Student: How does a small helical binder grip a PDZ domain, where a groove offers both exposed backbone that needs hydrogen bonds and oily side chains that need cover? The target is PDZ and LIM domain protein 2, joined to a C-terminal peptide from Nonstructural protein 1.

Target: MALTVDVAGPAPWGFRITGGRDFHTPIMVTKVAERGKAKDADLRPGDIIVAINGESAEGMLHAEAQSKIRQSPSPLRLQLDRSTIESEV

Starting binder: DDDDDDDDGFDAAELRREIRRAIRRARARGLSRSEVARAARRVAARFYRRIRRLGARRYRRAIRKLLRVLGEFEDIFGISFN

Tutor: The binder's tail lies in that groove as a strand, while its second and third helices cover the neighboring surface. Every structure and outcome here comes from computation, not from experiment.

Student: What happens with Ala45Val and Phe81Leu in the binder?

Tutor: The mutant ranks far worse. Ala45, in the second helix, rested against target His24, and Phe81, in the strand, filled a pocket lined by target Phe15, Ile17, Gln66, Ile69 and Arg70. The mutant cannot be placed reliably, so neither mutation can be singled out.

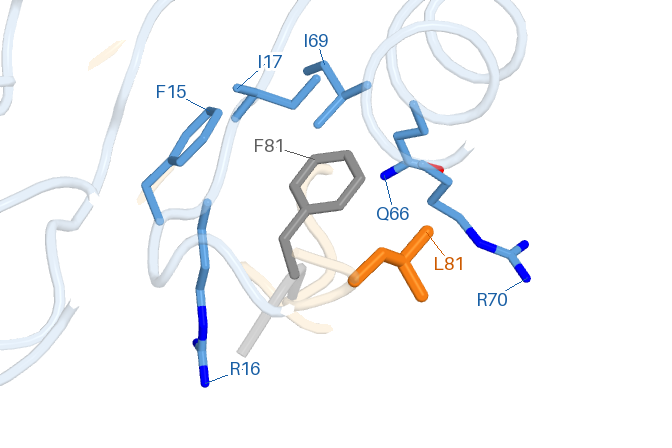
Phe81Leu near target Phe15, Ile17 and Ile69, with the old side chain gray, the new orange and the target blue. Dashes in these pictures mark polar contacts in a single prediction; the text counts only contacts that most of the models share.

Student: And Arg49Lys, in the second helix?

Tutor: The calculation strongly disfavors it. Both side chains are positive and only graze target His24, so the contacts leave this unexplained.

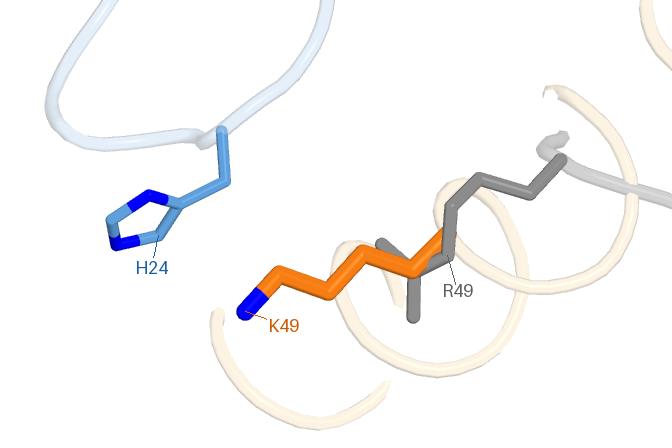
Arg49Lys beside target His24.

Student: What about Leu66Trp with Ile79Ser?

Tutor: That ranks far better and becomes the current lead. In the third helix, Leu66 had no lasting contact, whereas the broad tryptophan ring reaches target Thr25 and Met28. In the strand, Ile79 leaned on target Gln66, while serine hydrogen-bonds to the backbone of target Ile17. Either mutation, or both, could account for the gain.

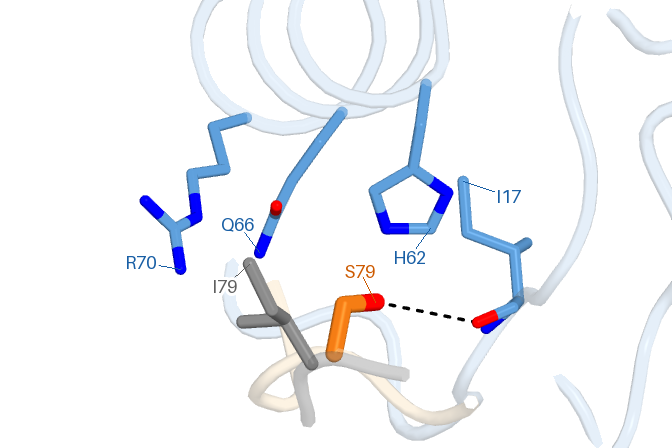
Ile79Ser with target Ile17, His62, Gln66 and Arg70.

Student: Suppose we add Ala56Met and Phe77Gln.

Tutor: The pair ranks far worse. Position 56, in the third helix, only brushes target Ser83 either way. Phe77, in the loop before the strand, made a backbone hydrogen bond to target Thr18, which glutamine loses. The ring may help position that loop, though the methionine could also contribute.

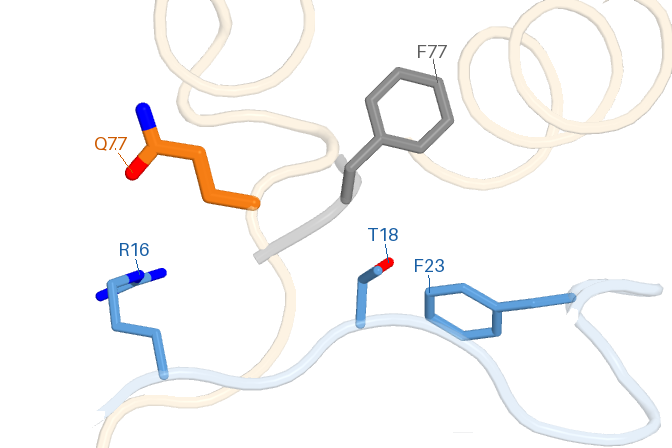
Phe77Gln near target Arg16, Thr18 and Phe23.

Student: How does Ala45Pro fare?

Tutor: It is disfavored. Proline keeps alanine's contact with target His24 and adds target Thr25, but it lacks the backbone NH a helix uses, so distortion may outweigh the extra contact.

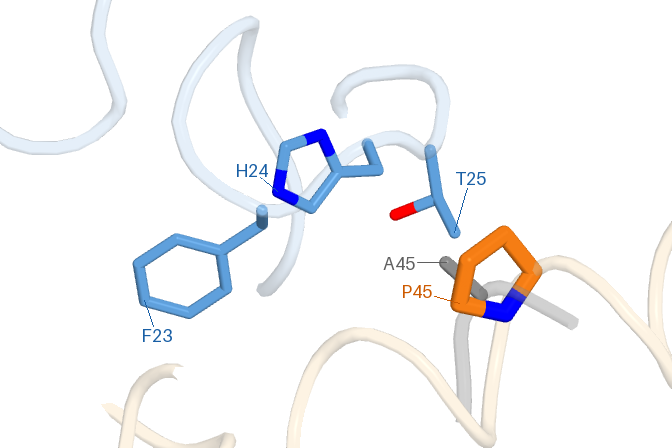
Ala45Pro beside target Phe23, His24 and Thr25.

Student: And Glu74Val with Phe77Val?

Tutor: This mutant falls far below the current lead. Glu74, in the same loop as Phe77, loses its salt bridges to target Arg16 and Lys31. The backbone bond from position 77 to target Thr18 disappears again, a shared feature of both Phe77 replacements, although neither comes alone.

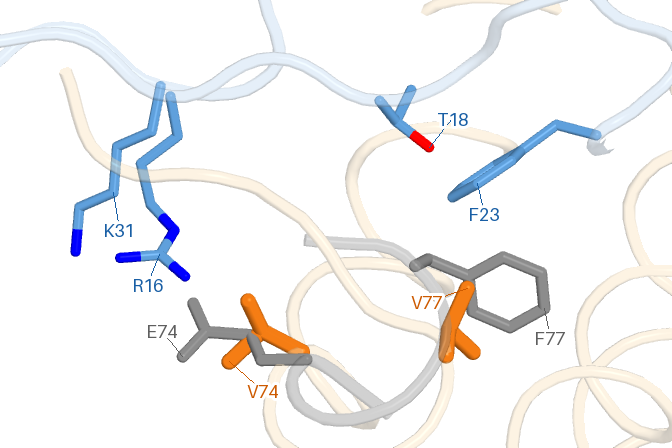
Phe77Val and Glu74Val with target Arg16, Thr18, Phe23 and Lys31.

Student: What does Gly78Val do?

Tutor: It ranks better and is carried forward. Glycine scarcely reached target Ile17, while valine lies against target Arg16. Its branched side chain probably covers arginine's hydrocarbon stem and may steady the entry to the strand.

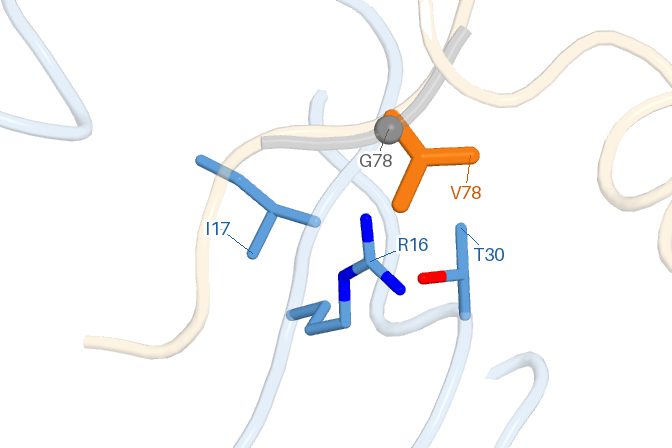
Gly78Val near target Arg16, Ile17 and Thr30.

Student: What about Glu74Ala and Ile76Asp?

Tutor: Together they rank worse. Alanine gives up the salt bridge to target Arg16, and loop position 76 only skims target Phe23 before and after. The cost might come from that lost bridge or from placing a charge near an oily ring.

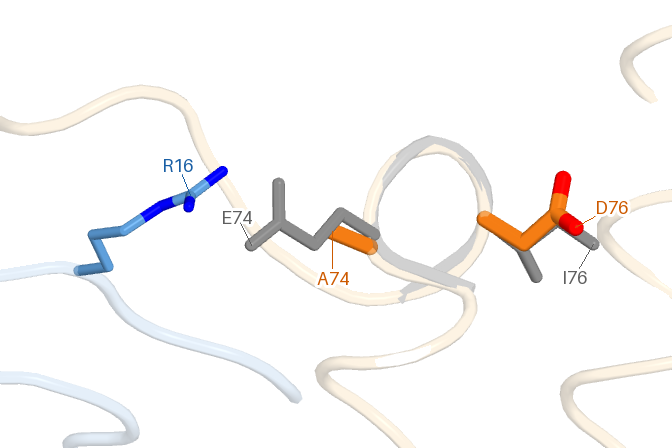
Glu74Ala and Ile76Asp with target Arg16.

Student: And Tyr59His with Phe81Trp?

Tutor: The ranking hardly moves, so the current lead stays. In the third helix, histidine loosens tyrosine's contact with target Ser83. Phe81 is modelled outside its original pocket in this lead, against target Gly14, Phe15, Arg16, Lys31 and Ala33. Tryptophan keeps those neighbors and adds target Val32, suggesting room for a larger ring there.

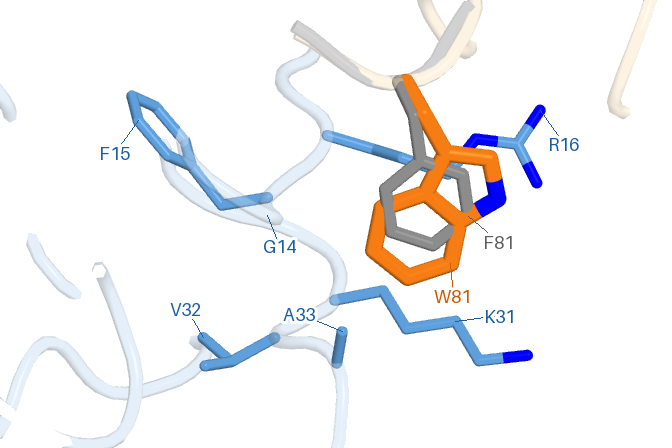
Phe81Trp with target Gly14, Phe15, Arg16, Lys31, Val32 and Ala33.

Student: Does Asn82Ser, at the binder's tip, matter?

Tutor: It comes out about level and is not kept. Serine loses asparagine's contacts with target Ile69 and Arg70 but retains the backbone bonds to target Trp13, Gly14 and Phe15. The main chain seems to matter more here.

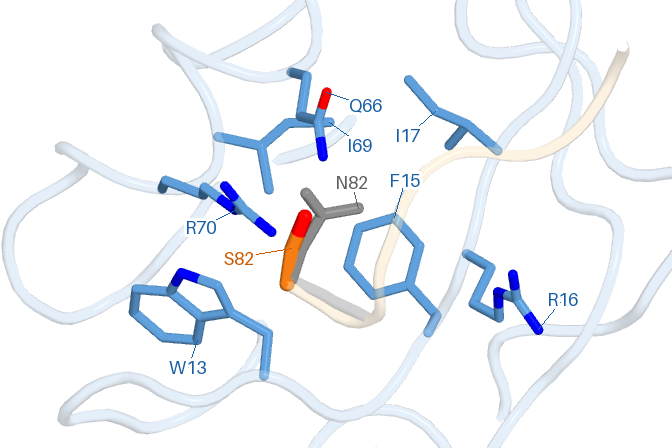
Asn82Ser near target Trp13, Phe15, Ile69 and Arg70.

Student: What about Tyr48Leu, in the second helix?

Tutor: It is heavily disfavored. Leucine touches target Thr25, Pro26 and Met28 just as tyrosine did, but the binder shifts. Binder Leu67 leaves target Met28, and the loop loses its bonds to target Arg16 and Thr18. The larger, flat ring may set how the helices sit.

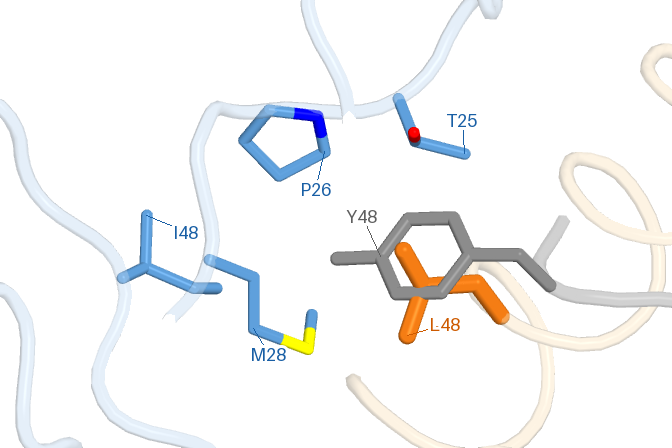
Tyr48Leu with target Thr25, Pro26, Met28 and Ile48.

Student: And Asp1Ser with Glu74Pro?

Tutor: The calculation favors this mutant, making it the current lead. Position 1 stays clear of the target, and proline abandons the salt bridge to target Arg16, so that bridge is dispensable here. Binder Trp66 now reaches target Thr18, and binder Ser79 trades bonds to target Arg16 and Ile17 for bonds to target His62 and Gln66. Proline may shape the loop usefully, but its effect is not separated from serine's.

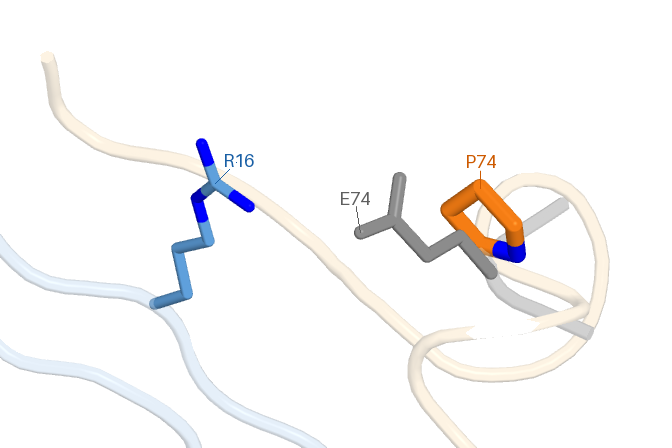
Glu74Pro beside target Arg16.

Student: What happens with Trp66Phe and Val78Thr?

Tutor: They rank about the same and are not adopted. Tryptophan covered target Thr18, Thr25 and Met28, whereas phenylalanine just grazes that methionine. Threonine replaces valine's nonpolar contact with a hydrogen bond to target Arg16.

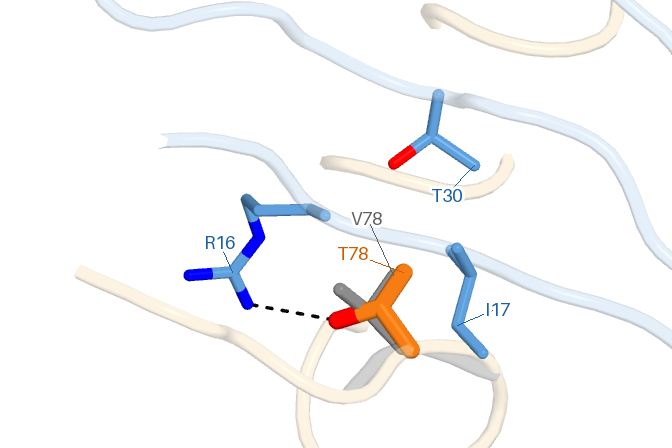
Val78Thr with target Arg16, Ile17 and Thr30.

Student: And Val78Thr alone?

Tutor: Again the ranking is essentially unchanged, and valine stays. Threonine has a similar branched shape, and its bond to target Arg16 apparently makes an even trade. This also suggests that the smaller ring at binder position 66 costs little.

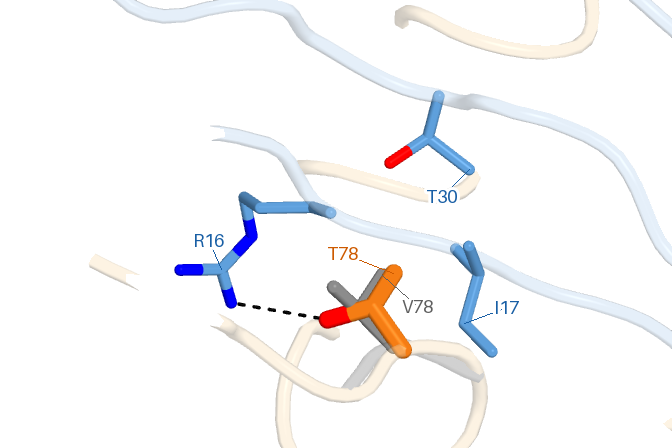
Val78Thr on its own near target Arg16, Ile17 and Thr30.

Student: How about Arg60Leu, in the third helix?

Tutor: The calculation has no real preference, so arginine remains. Leucine extends the contact from target Ile85 to target Ser83 and Thr84, but covering more of this outlying loop seems to earn little.

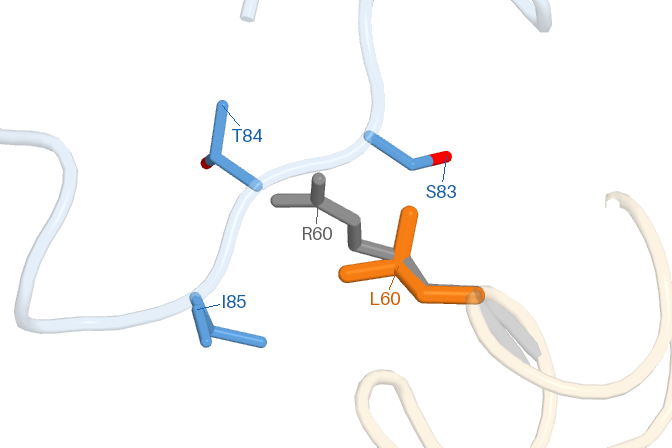
Arg60Leu beside target Ser83, Thr84 and Ile85.

Student: And Val78Pro with Phe81Tyr?

Tutor: That mutant ranks far worse. The binder shifts, and position 78 leaves target Arg16 for target Thr18 and Phe23. Phe81 occupies its original pocket in the current lead, but tyrosine sits outside, against target Pro12, Gly14 and Arg16. Its hydroxyl may suit the oily pocket poorly, or proline may disrupt the strand's approach.

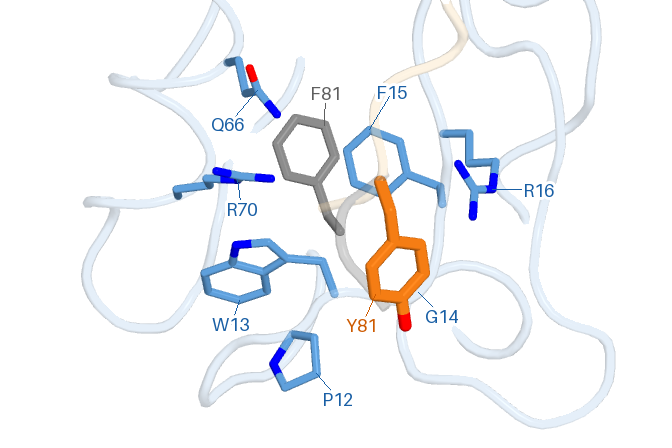
Phe81Tyr with target Pro12, Gly14, Phe15, Arg16 and Arg70.

Student: Which design ranks best overall?

Tutor: The one carrying Asp1Ser, Leu66Trp, Glu74Pro, Gly78Val and Ile79Ser. It ranks far better than the start, with a confidently predicted interface.

Final binder: SDDDDDDDGFDAAELRREIRRAIRRARARGLSRSEVARAARRVAARFYRRIRRLGARRYRRAIRKWLRVLGEFPDIFVSSFN

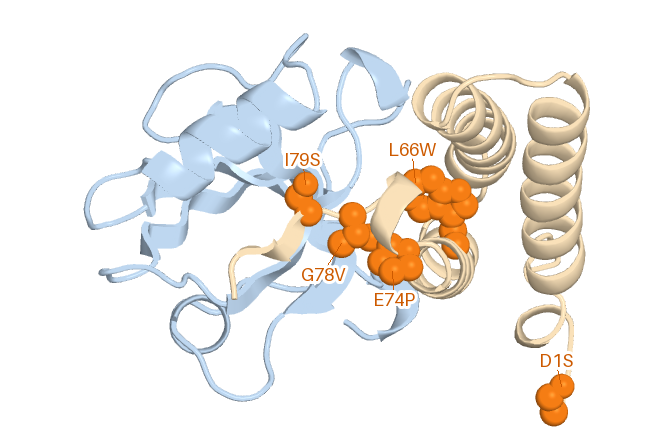
The final complex, with the target pale blue, the binder pale orange and side chains that differ from the start as orange spheres.

Student: So what does this target want from a binder?

Tutor: The predictions favor a strand paired with the backbone of target Trp13 to Phe15 and Ile17, with binder Phe81 in the pocket by target Phe15 and Ile69. Leading into it, the preferred binder has Phe77 bonded through its backbone to target Thr18, valine or threonine at 78 against target Arg16, and a small polar Ser79 by target His62 and Gln66.

On the helices, they favor Tyr48 and an aromatic residue at 66 near target Met28, and Ala45 against target His24, though the gains from 66 and 79 are only seen together. Binder positions 60 and 82 look tolerant, and the salt bridge from 74 is optional. Avoid proline at 45, leucine at 48 and lysine at 49, and be wary of replacing Phe77 or of putting leucine or tyrosine at 81, changes that appear only in disfavored pairs.